# A minibinder on the strands of a MORN repeat protein

The surface we will be looking at is made of strands and their connecting loops, with hydrophobic side chains scattered among charged ones. It belongs to our target, a MORN repeat-containing protein from an unclassified Marseillevirus.

Here is the target: METFLEPREWSALYLVVEQRLVERKETERWEETLNGKRVAVEETGTFSYLLGTNTRHGPFKIVEKRKHMELESFGTFFNGKLEGEFSQKKYLVSDTEGRSMCPLETMSVYKKGRRETFLLK

And here is the starting minibinder, 78 residues long: MDEELKKRIYERLAKTPEDREVVEMLIDFFDAPGGGLSPLLKVAYDVDPEKILEKLREKLKDNEVGRKVIEEIRKALQ

This is the structural model for those sequences.
Amino acid sequence: METFLEPREWSALYLVVEQRLVERKETERWEETLNGKRVAVEETGTFSYLLGTNTRHGPFKIVEKRKHMELESFGTFFNGKLEGEFSQKKYLVSDTEGRSMCPLETMSVYKKGRRETFLLK
Amino acid sequence: MDEELKKRIYERLAKTPEDREVVEMLIDFFDAPGGGLSPLLKVAYDVDPEKILEKLREKLKDNEVGRKVIEEIRKALQ
Repeated sequence: METFLEPREWSALYLVVEQRLVERKETERWEETLNGKRVAVEETGTFSYLLGTNTRHGPFKIVEKRKHMELESFGTFFNGKLEGEFSQKKYLVSDTEGRSMCPLETMSVYKKGRRETFLLK
Repeated sequence: MDEELKKRIYERLAKTPEDREVVEMLIDFFDAPGGGLSPLLKVAYDVDPEKILEKLREKLKDNEVGRKVIEEIRKALQ
């Protein structure tokens, strides 16, 4: 009997394993056409994954960079689905002044991957 | 954004290199799919175009070309 894990001990072990997160950085690059010219777009995301899986769980941040715009996105995954607050900040970028100090901000609330609310700040 | 609208804005308002930068900035900002599908996330940036224009109007109230671009976009939304 001493070799058996009690049900509660087993559950606690599973909770620890399920909540262990590994951070991964992922990048996509492509080109788009703006006024007849090819311009680069880069999107970099930092996501938390459940250890030993490809399931996103926990906080993430994404930064998309374009010639005249930068977009920051922040949110949380719960077992592979968006959950809770999801916010974005969209900045104007000029060649002479750089990133604007006052972004256009949005916030949404997700529940099990579905958007429940939306607010423009 | 409608491609015809973009062409009209460029033709009428992007007369100098400086004006062209303002036009490109606003078209890229308003049309950029940060409001579209993110390949890493697959979530659209879902903002009411009218609310975007209200915010931009305030930020660019002292820029003549910026004001005109915003008005062209607003007219197209009606």

Every structure and binding verdict here came from computation, not experiment. At each step, a script edited the best binder so far, which I will call the parent sequence.

## Helices 2 and 3 and the loop between them

Step 1, E24D/Y45W, against the parent sequence: a tie in predicted binding. The start had no reliable placement on the target, so there were no old contacts to compare. In the variant, Asp24 on helix 2 rested against target His68, while Trp45 in the loop found no lasting partner. Neither edit was kept.

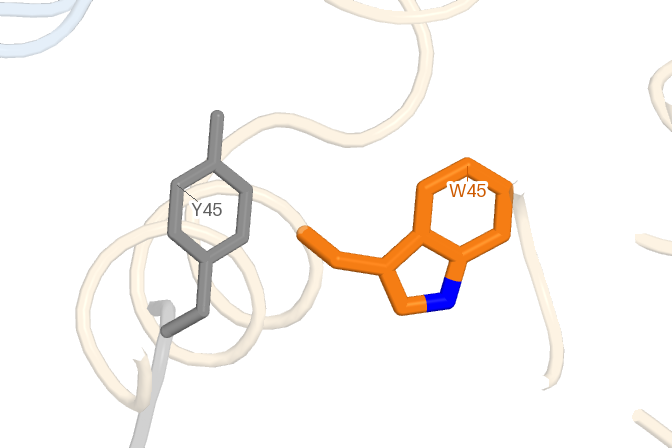
Y45W, with the old binder laid onto the new pose, the old side chain gray and the new one orange; target residues, blue in close-ups, are too distant to appear. Dashes in these pictures mark polar contacts in a single prediction; a bond that most other predictions lack is treated as absent in the text.

Step 2, Y45D/K59E, gave a variant predicted to bind better than the parent sequence. Asp45 grazed target Lys90, and Glu59 on helix 3 hydrogen-bonded to the backbone of target Cys102. That bond, or an acid near a lysine, may have helped settle the binder. This became the parent sequence.

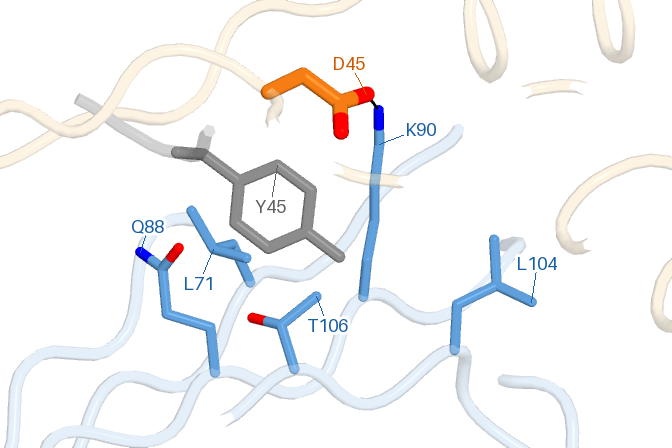
Y45D beside target Leu71, Gln88, Lys90, Leu104 and Thr106.

For step 3, G35W/V43S, the computed call was strongly unfavorable. In the binder's loop, the Gly35 backbone had hydrogen-bonded to target Glu64, and Val43 had leaned on target Phe86. The variant could not be placed reliably. Tryptophan may have restricted the loop, or serine may have been too small and polar for the ring. Both edits were dropped.

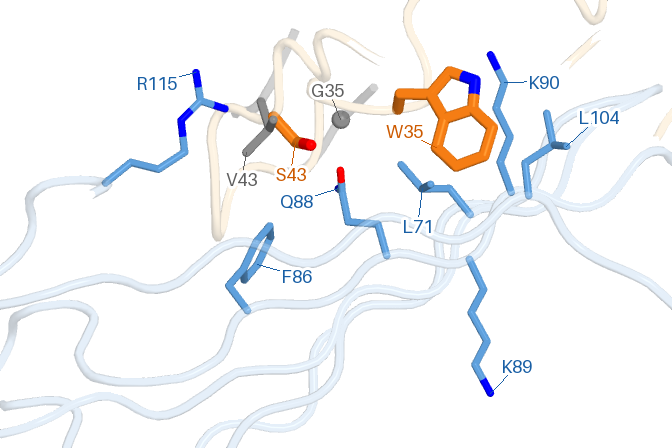
G35W/V43S laid onto the earlier pose, near target Leu71, Phe86, Gln88 and Lys90.

After F29Q/D46M, step 4, the binder was predicted to hold on far more loosely than the parent sequence. Phe29 on helix 2 had nestled among target Met69, Lys90, Tyr91, Leu92 and Leu104, its backbone hydrogen-bonded to Lys90. Loop residue Asp46 had no regular partner, so I suspect the missing ring explains why this variant had no clear pose.

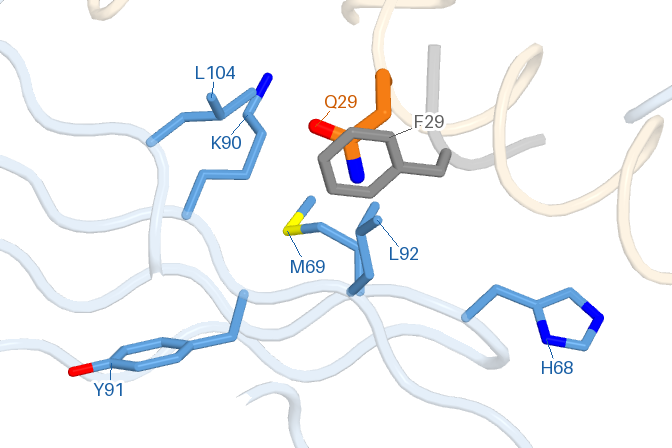
F29Q among target Met69, Lys90, Tyr91, Leu92 and Leu104.

Predicted affinity after step 5, M25F/G66A, was sharply reduced. Met25 on helix 2 had lain against target His68, Leu92 and Ser94, whereas Gly66 on helix 4 made no stable contact. The pose became uncertain. Perhaps a rigid ring fitted poorly where methionine could bend, though alanine could also have disturbed the binder's fold.

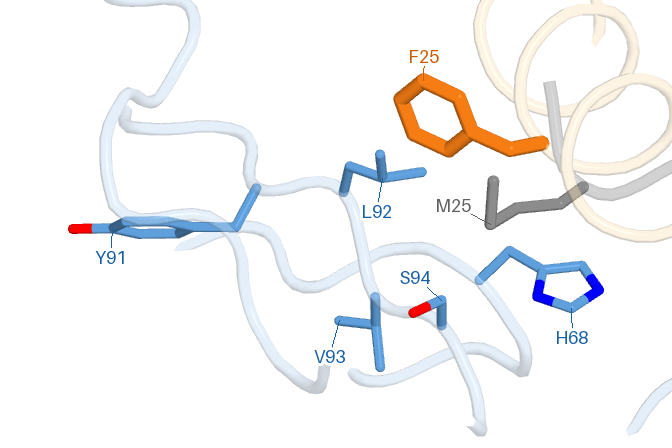
M25F near target His68, Leu92 and Ser94.

Step 6 set L26A/P33L against the parent sequence, and predicted binding came out level. Shortening Leu26 on helix 2 removed its contact with target Leu92. In the loop, Pro33 had brushed target Met69, and Leu33 now met target Lys90. The binder shifted, gaining packing elsewhere but losing hydrogen bonds to target Asn35, which may have balanced out. The parent sequence stayed.

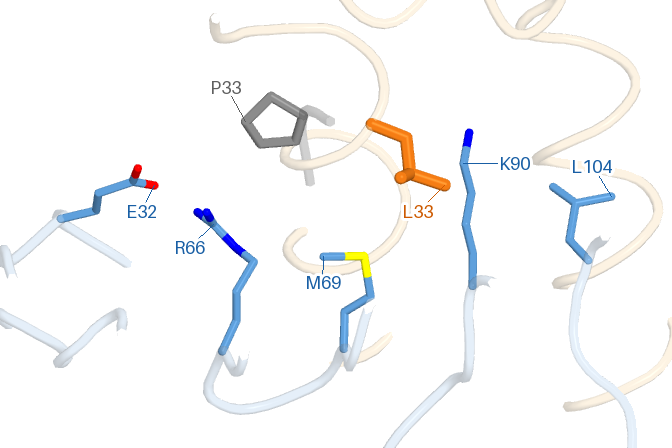
P33L near target Arg66, Met69 and Lys90.

Next to the parent sequence, the F29E/P33Y variant of step 7 was modelled as binding far worse. It had no dependable pose. Glutamate put a charge where Phe29 had enjoyed largely nonpolar packing, a likely penalty, although replacing Pro33 beside target Met69 with bulky tyrosine may have contributed.

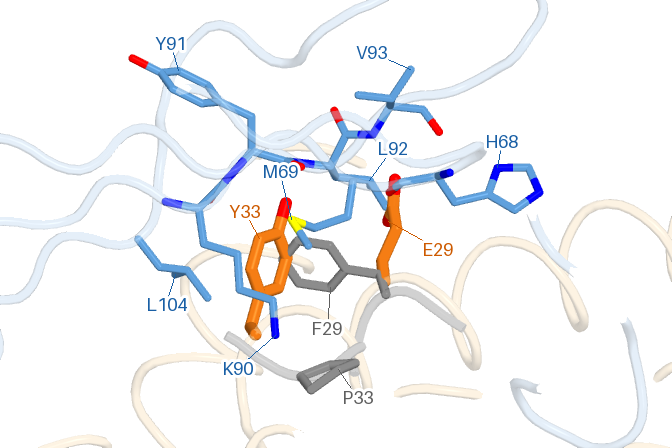
F29E/P33Y laid onto the earlier pose, near target Met69, Lys90, Tyr91 and Leu92.

Step 8 tested L37A/I52R, and the predicted effect on binding was unfavorable. Loop residue Leu37 had touched target Glu28, Glu43, Phe47 and Ile62, while Ile52 on helix 3 had met target Leu104. Trimming one hydrophobic side chain or swapping the other for a charge could explain why the pose was no longer well defined.

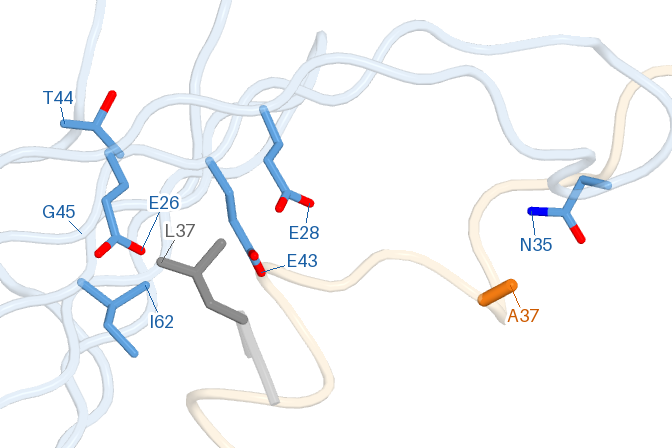
L37A laid onto the earlier pose, near target Glu28, Glu43 and Ile62.

With M25E/F29V, step 9, the expected grip was much looser than that of the parent sequence. Both binder residues had pressed on target Leu92, and no convincing pose survived their replacement. Valine is hydrophobic but may have lacked the ring's reach, and glutamate was probably a poor substitute for methionine.

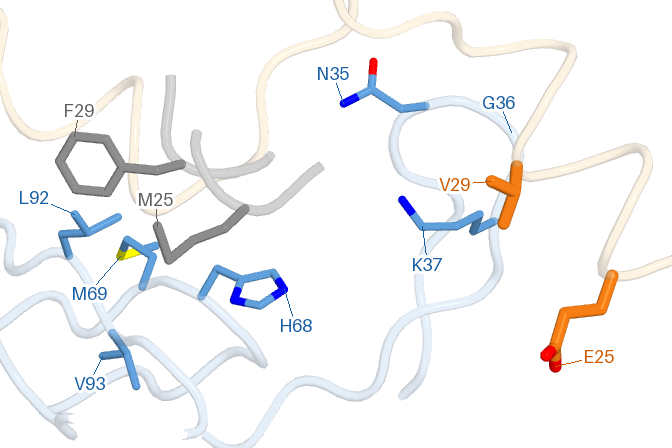
M25E/F29V laid onto the earlier pose, near target His68, Met69 and Leu92.

Computed affinity after step 10, F29Y/L41R, was essentially unchanged. Tyr29 preserved most of the ring's contacts, losing target Leu104 but adding a hydrogen bond to the backbone of target Lys90. In the loop, Arg41 gave up leucine's packing against target Phe47, Phe77 and Leu82, while binder Leu40 picked up target Phe86. Gains may have offset losses, and the edits were not kept.

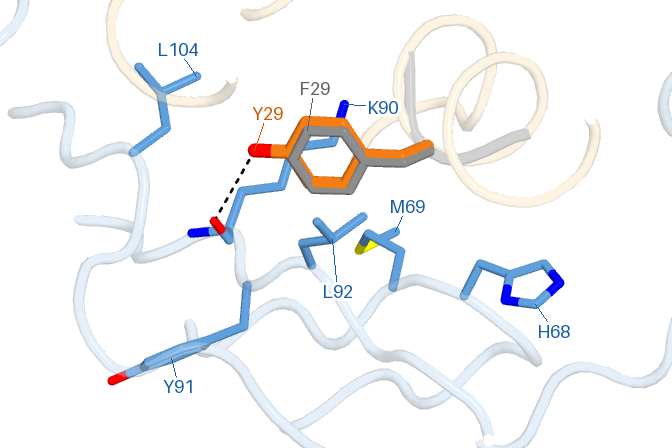
F29Y among target Met69, Lys90, Tyr91 and Leu92.

Step 11, L40W/I52V, versus the parent sequence: a predicted draw. Binder Leu40 had skimmed target Leu82; tryptophan reached target Phe77 instead, and binder Leu41 lost its own contact with Leu82. Val52 still met target Leu104, suggesting that a smaller hydrophobic residue could serve there. Neither edit went forward.

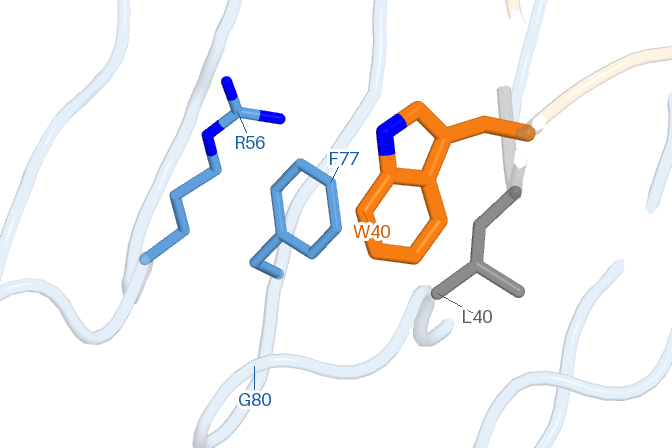
L40W near target Arg56, Phe77 and Gly80.

## The acidic side of helix 2

Compared with the parent sequence, K6A/E24T in step 12 was predicted to bind worse. Lys6 on helix 1 had hydrogen-bonded to target Asn35, and binder Glu24 had formed a salt bridge with target Lys37. The short, neutral replacements probably could not sustain those links, and the binder's placement became unclear.

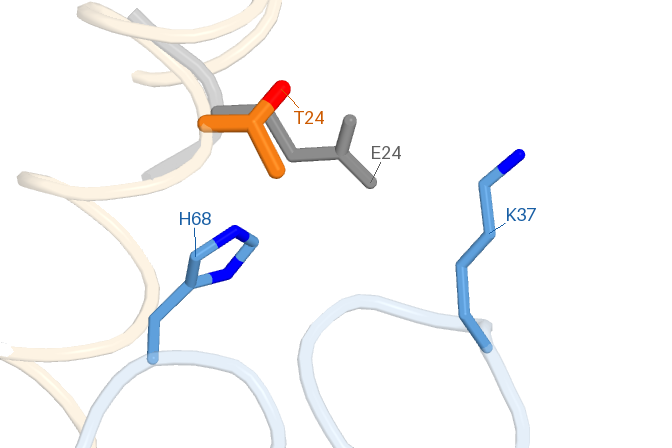
E24T beside target Lys37 and His68.

On E24Q/D28N, step 13, the computed verdict was unfavorable. Both binder acids had paired with target Lys37, and Asp28 had also contacted target Leu34, Asn35 and His68. The amides kept roughly the same shapes yet gave no reliable pose, which suggests that negative charge mattered here.

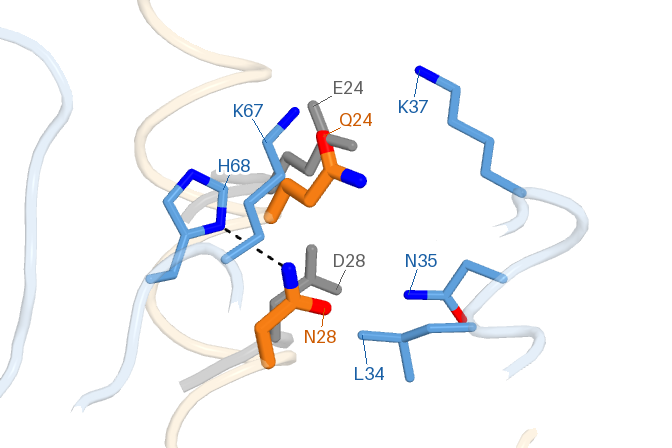
E24Q/D28N near target Leu34, Asn35, Lys37, Lys67 and His68.

## Around target Lys90 and Leu104

After F29Y/D45F, step 14, the binder was predicted to hold on far more tightly than the parent sequence. Where Asp45 had only grazed target Lys90, Phe45 lay against target Leu71, Gln88, Lys90, Leu104 and Thr106. Tyr29 again hydrogen-bonded to the Lys90 backbone. The pose shifted, shedding some packing but linking binder Glu24 to target Lys67 and binder Ser38 to target Glu43.

Covering that patch with a nonpolar ring is a plausible explanation, but neither edit was tested alone. Nor did any aromatic residue guarantee success: in earlier backgrounds, Tyr45 and Trp45 showed no such packing. This variant became the parent sequence.

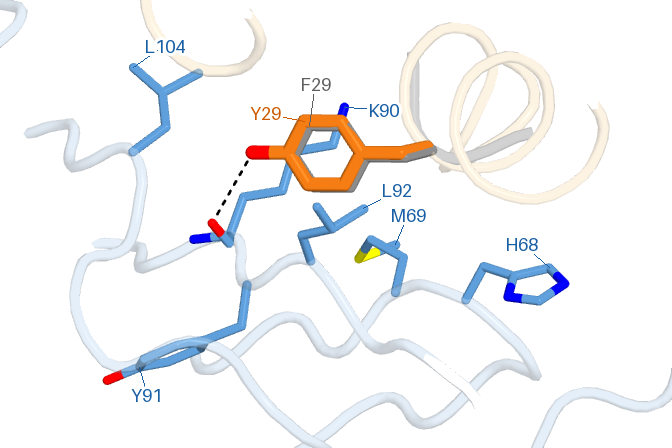
F29Y with target His68, Met69, Lys90, Tyr91, Leu92 and Leu104.

Modelled affinity after step 15, M25A/F45L, fell steeply. Ala25 kept target His68 but lost Leu92 and Ser94, and Leu45 made only glancing contact with target Gln88, Lys90 and Thr106. Helix 3 also lost contacts with target Leu92, Cys102 and Pro103. Both replacements were nonpolar, so size and shape probably mattered, at one position or both.

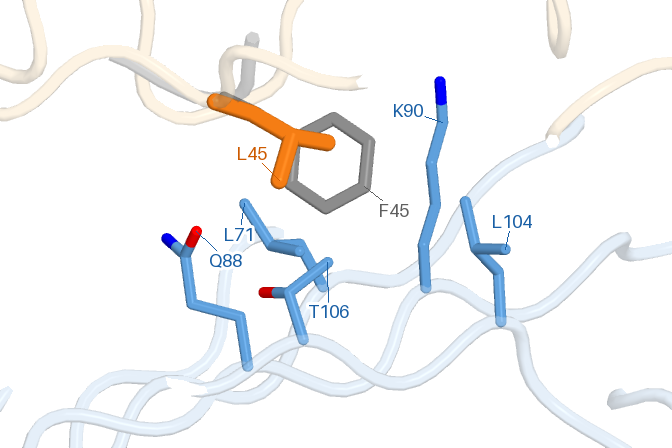
F45L beside target Leu71, Gln88, Lys90, Leu104 and Thr106.

## The helices against target Leu34, Leu92 and Cys102

Step 16, E24D/E59L, against the parent sequence: the predicted advantage went to the variant. Binder position 24 traded salt bridges with target Lys37 and Lys67 for packing against target Leu34, while remaining acidic. Leu59 touched target Leu92, as Glu59 had by then, and binder Met25 lost that contact. Leucine may have suited this nonpolar neighbor better, but the contacts do not clearly explain the gain. Both edits were carried forward.

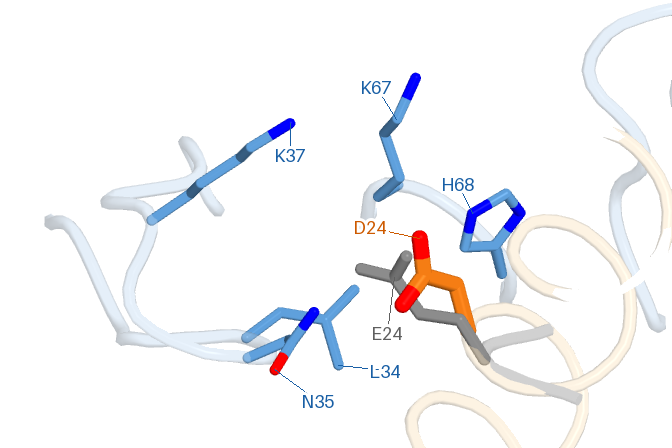
E24D near target Leu34, Asn35, Lys37, Lys67 and His68.

For D28F/K55F, step 17, the prediction was strongly unfavorable. Binder Asp28 had touched target Leu34 and hydrogen-bonded to the backbone of target His68. Lys55 on helix 3 had lain along target Cys102, Pro103 and Leu104, bonding to the backbone of the first two. Phenylalanine side chains cannot make those bonds, which may be why no trustworthy pose emerged.

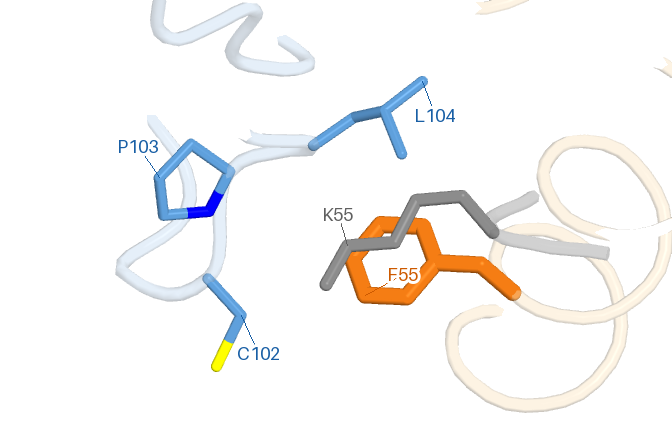
K55F laid onto the earlier pose, beside target Cys102, Pro103 and Leu104.

## The whole interface

The best design came from step 16 and differed from the start by E24D/F29Y/Y45F/K59L. It had a confidently modelled interface and was predicted to bind far better than the start.

Here is its sequence: MDEELKKRIYERLAKTPEDREVVDMLIDYFDAPGGGLSPLLKVAFDVDPEKILEKLRELLKDNEVGRKVIEEIRKALQ

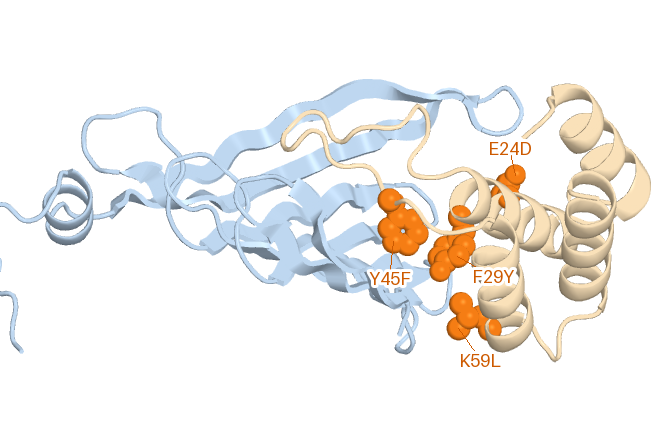
The final complex, with the target pale blue, the binder pale orange and side chains that differ from the start as orange spheres.

So what does this target want? The predictions favored an aromatic ring at binder position 29, against target Met69 and Lys90 through Leu92, and phenylalanine at 45, over target Leu71 and Leu104. Around those, they favored methionine at 25, acids at 24 and 28, lysine at 55 and leucine at 59. The binder's loop added hydrophobic cover, with Leu40 ending up on target Phe47, and Leu41 and Val43 on target Phe86.

They disfavored variants that removed the ring at 29, shrank Phe45, replaced Met25, neutralized those acids, or put bulky rings at 35 or 55. The same held for those that cut back Leu37 or Val43. Because the edits came in pairs, take each single-position preference as an inference.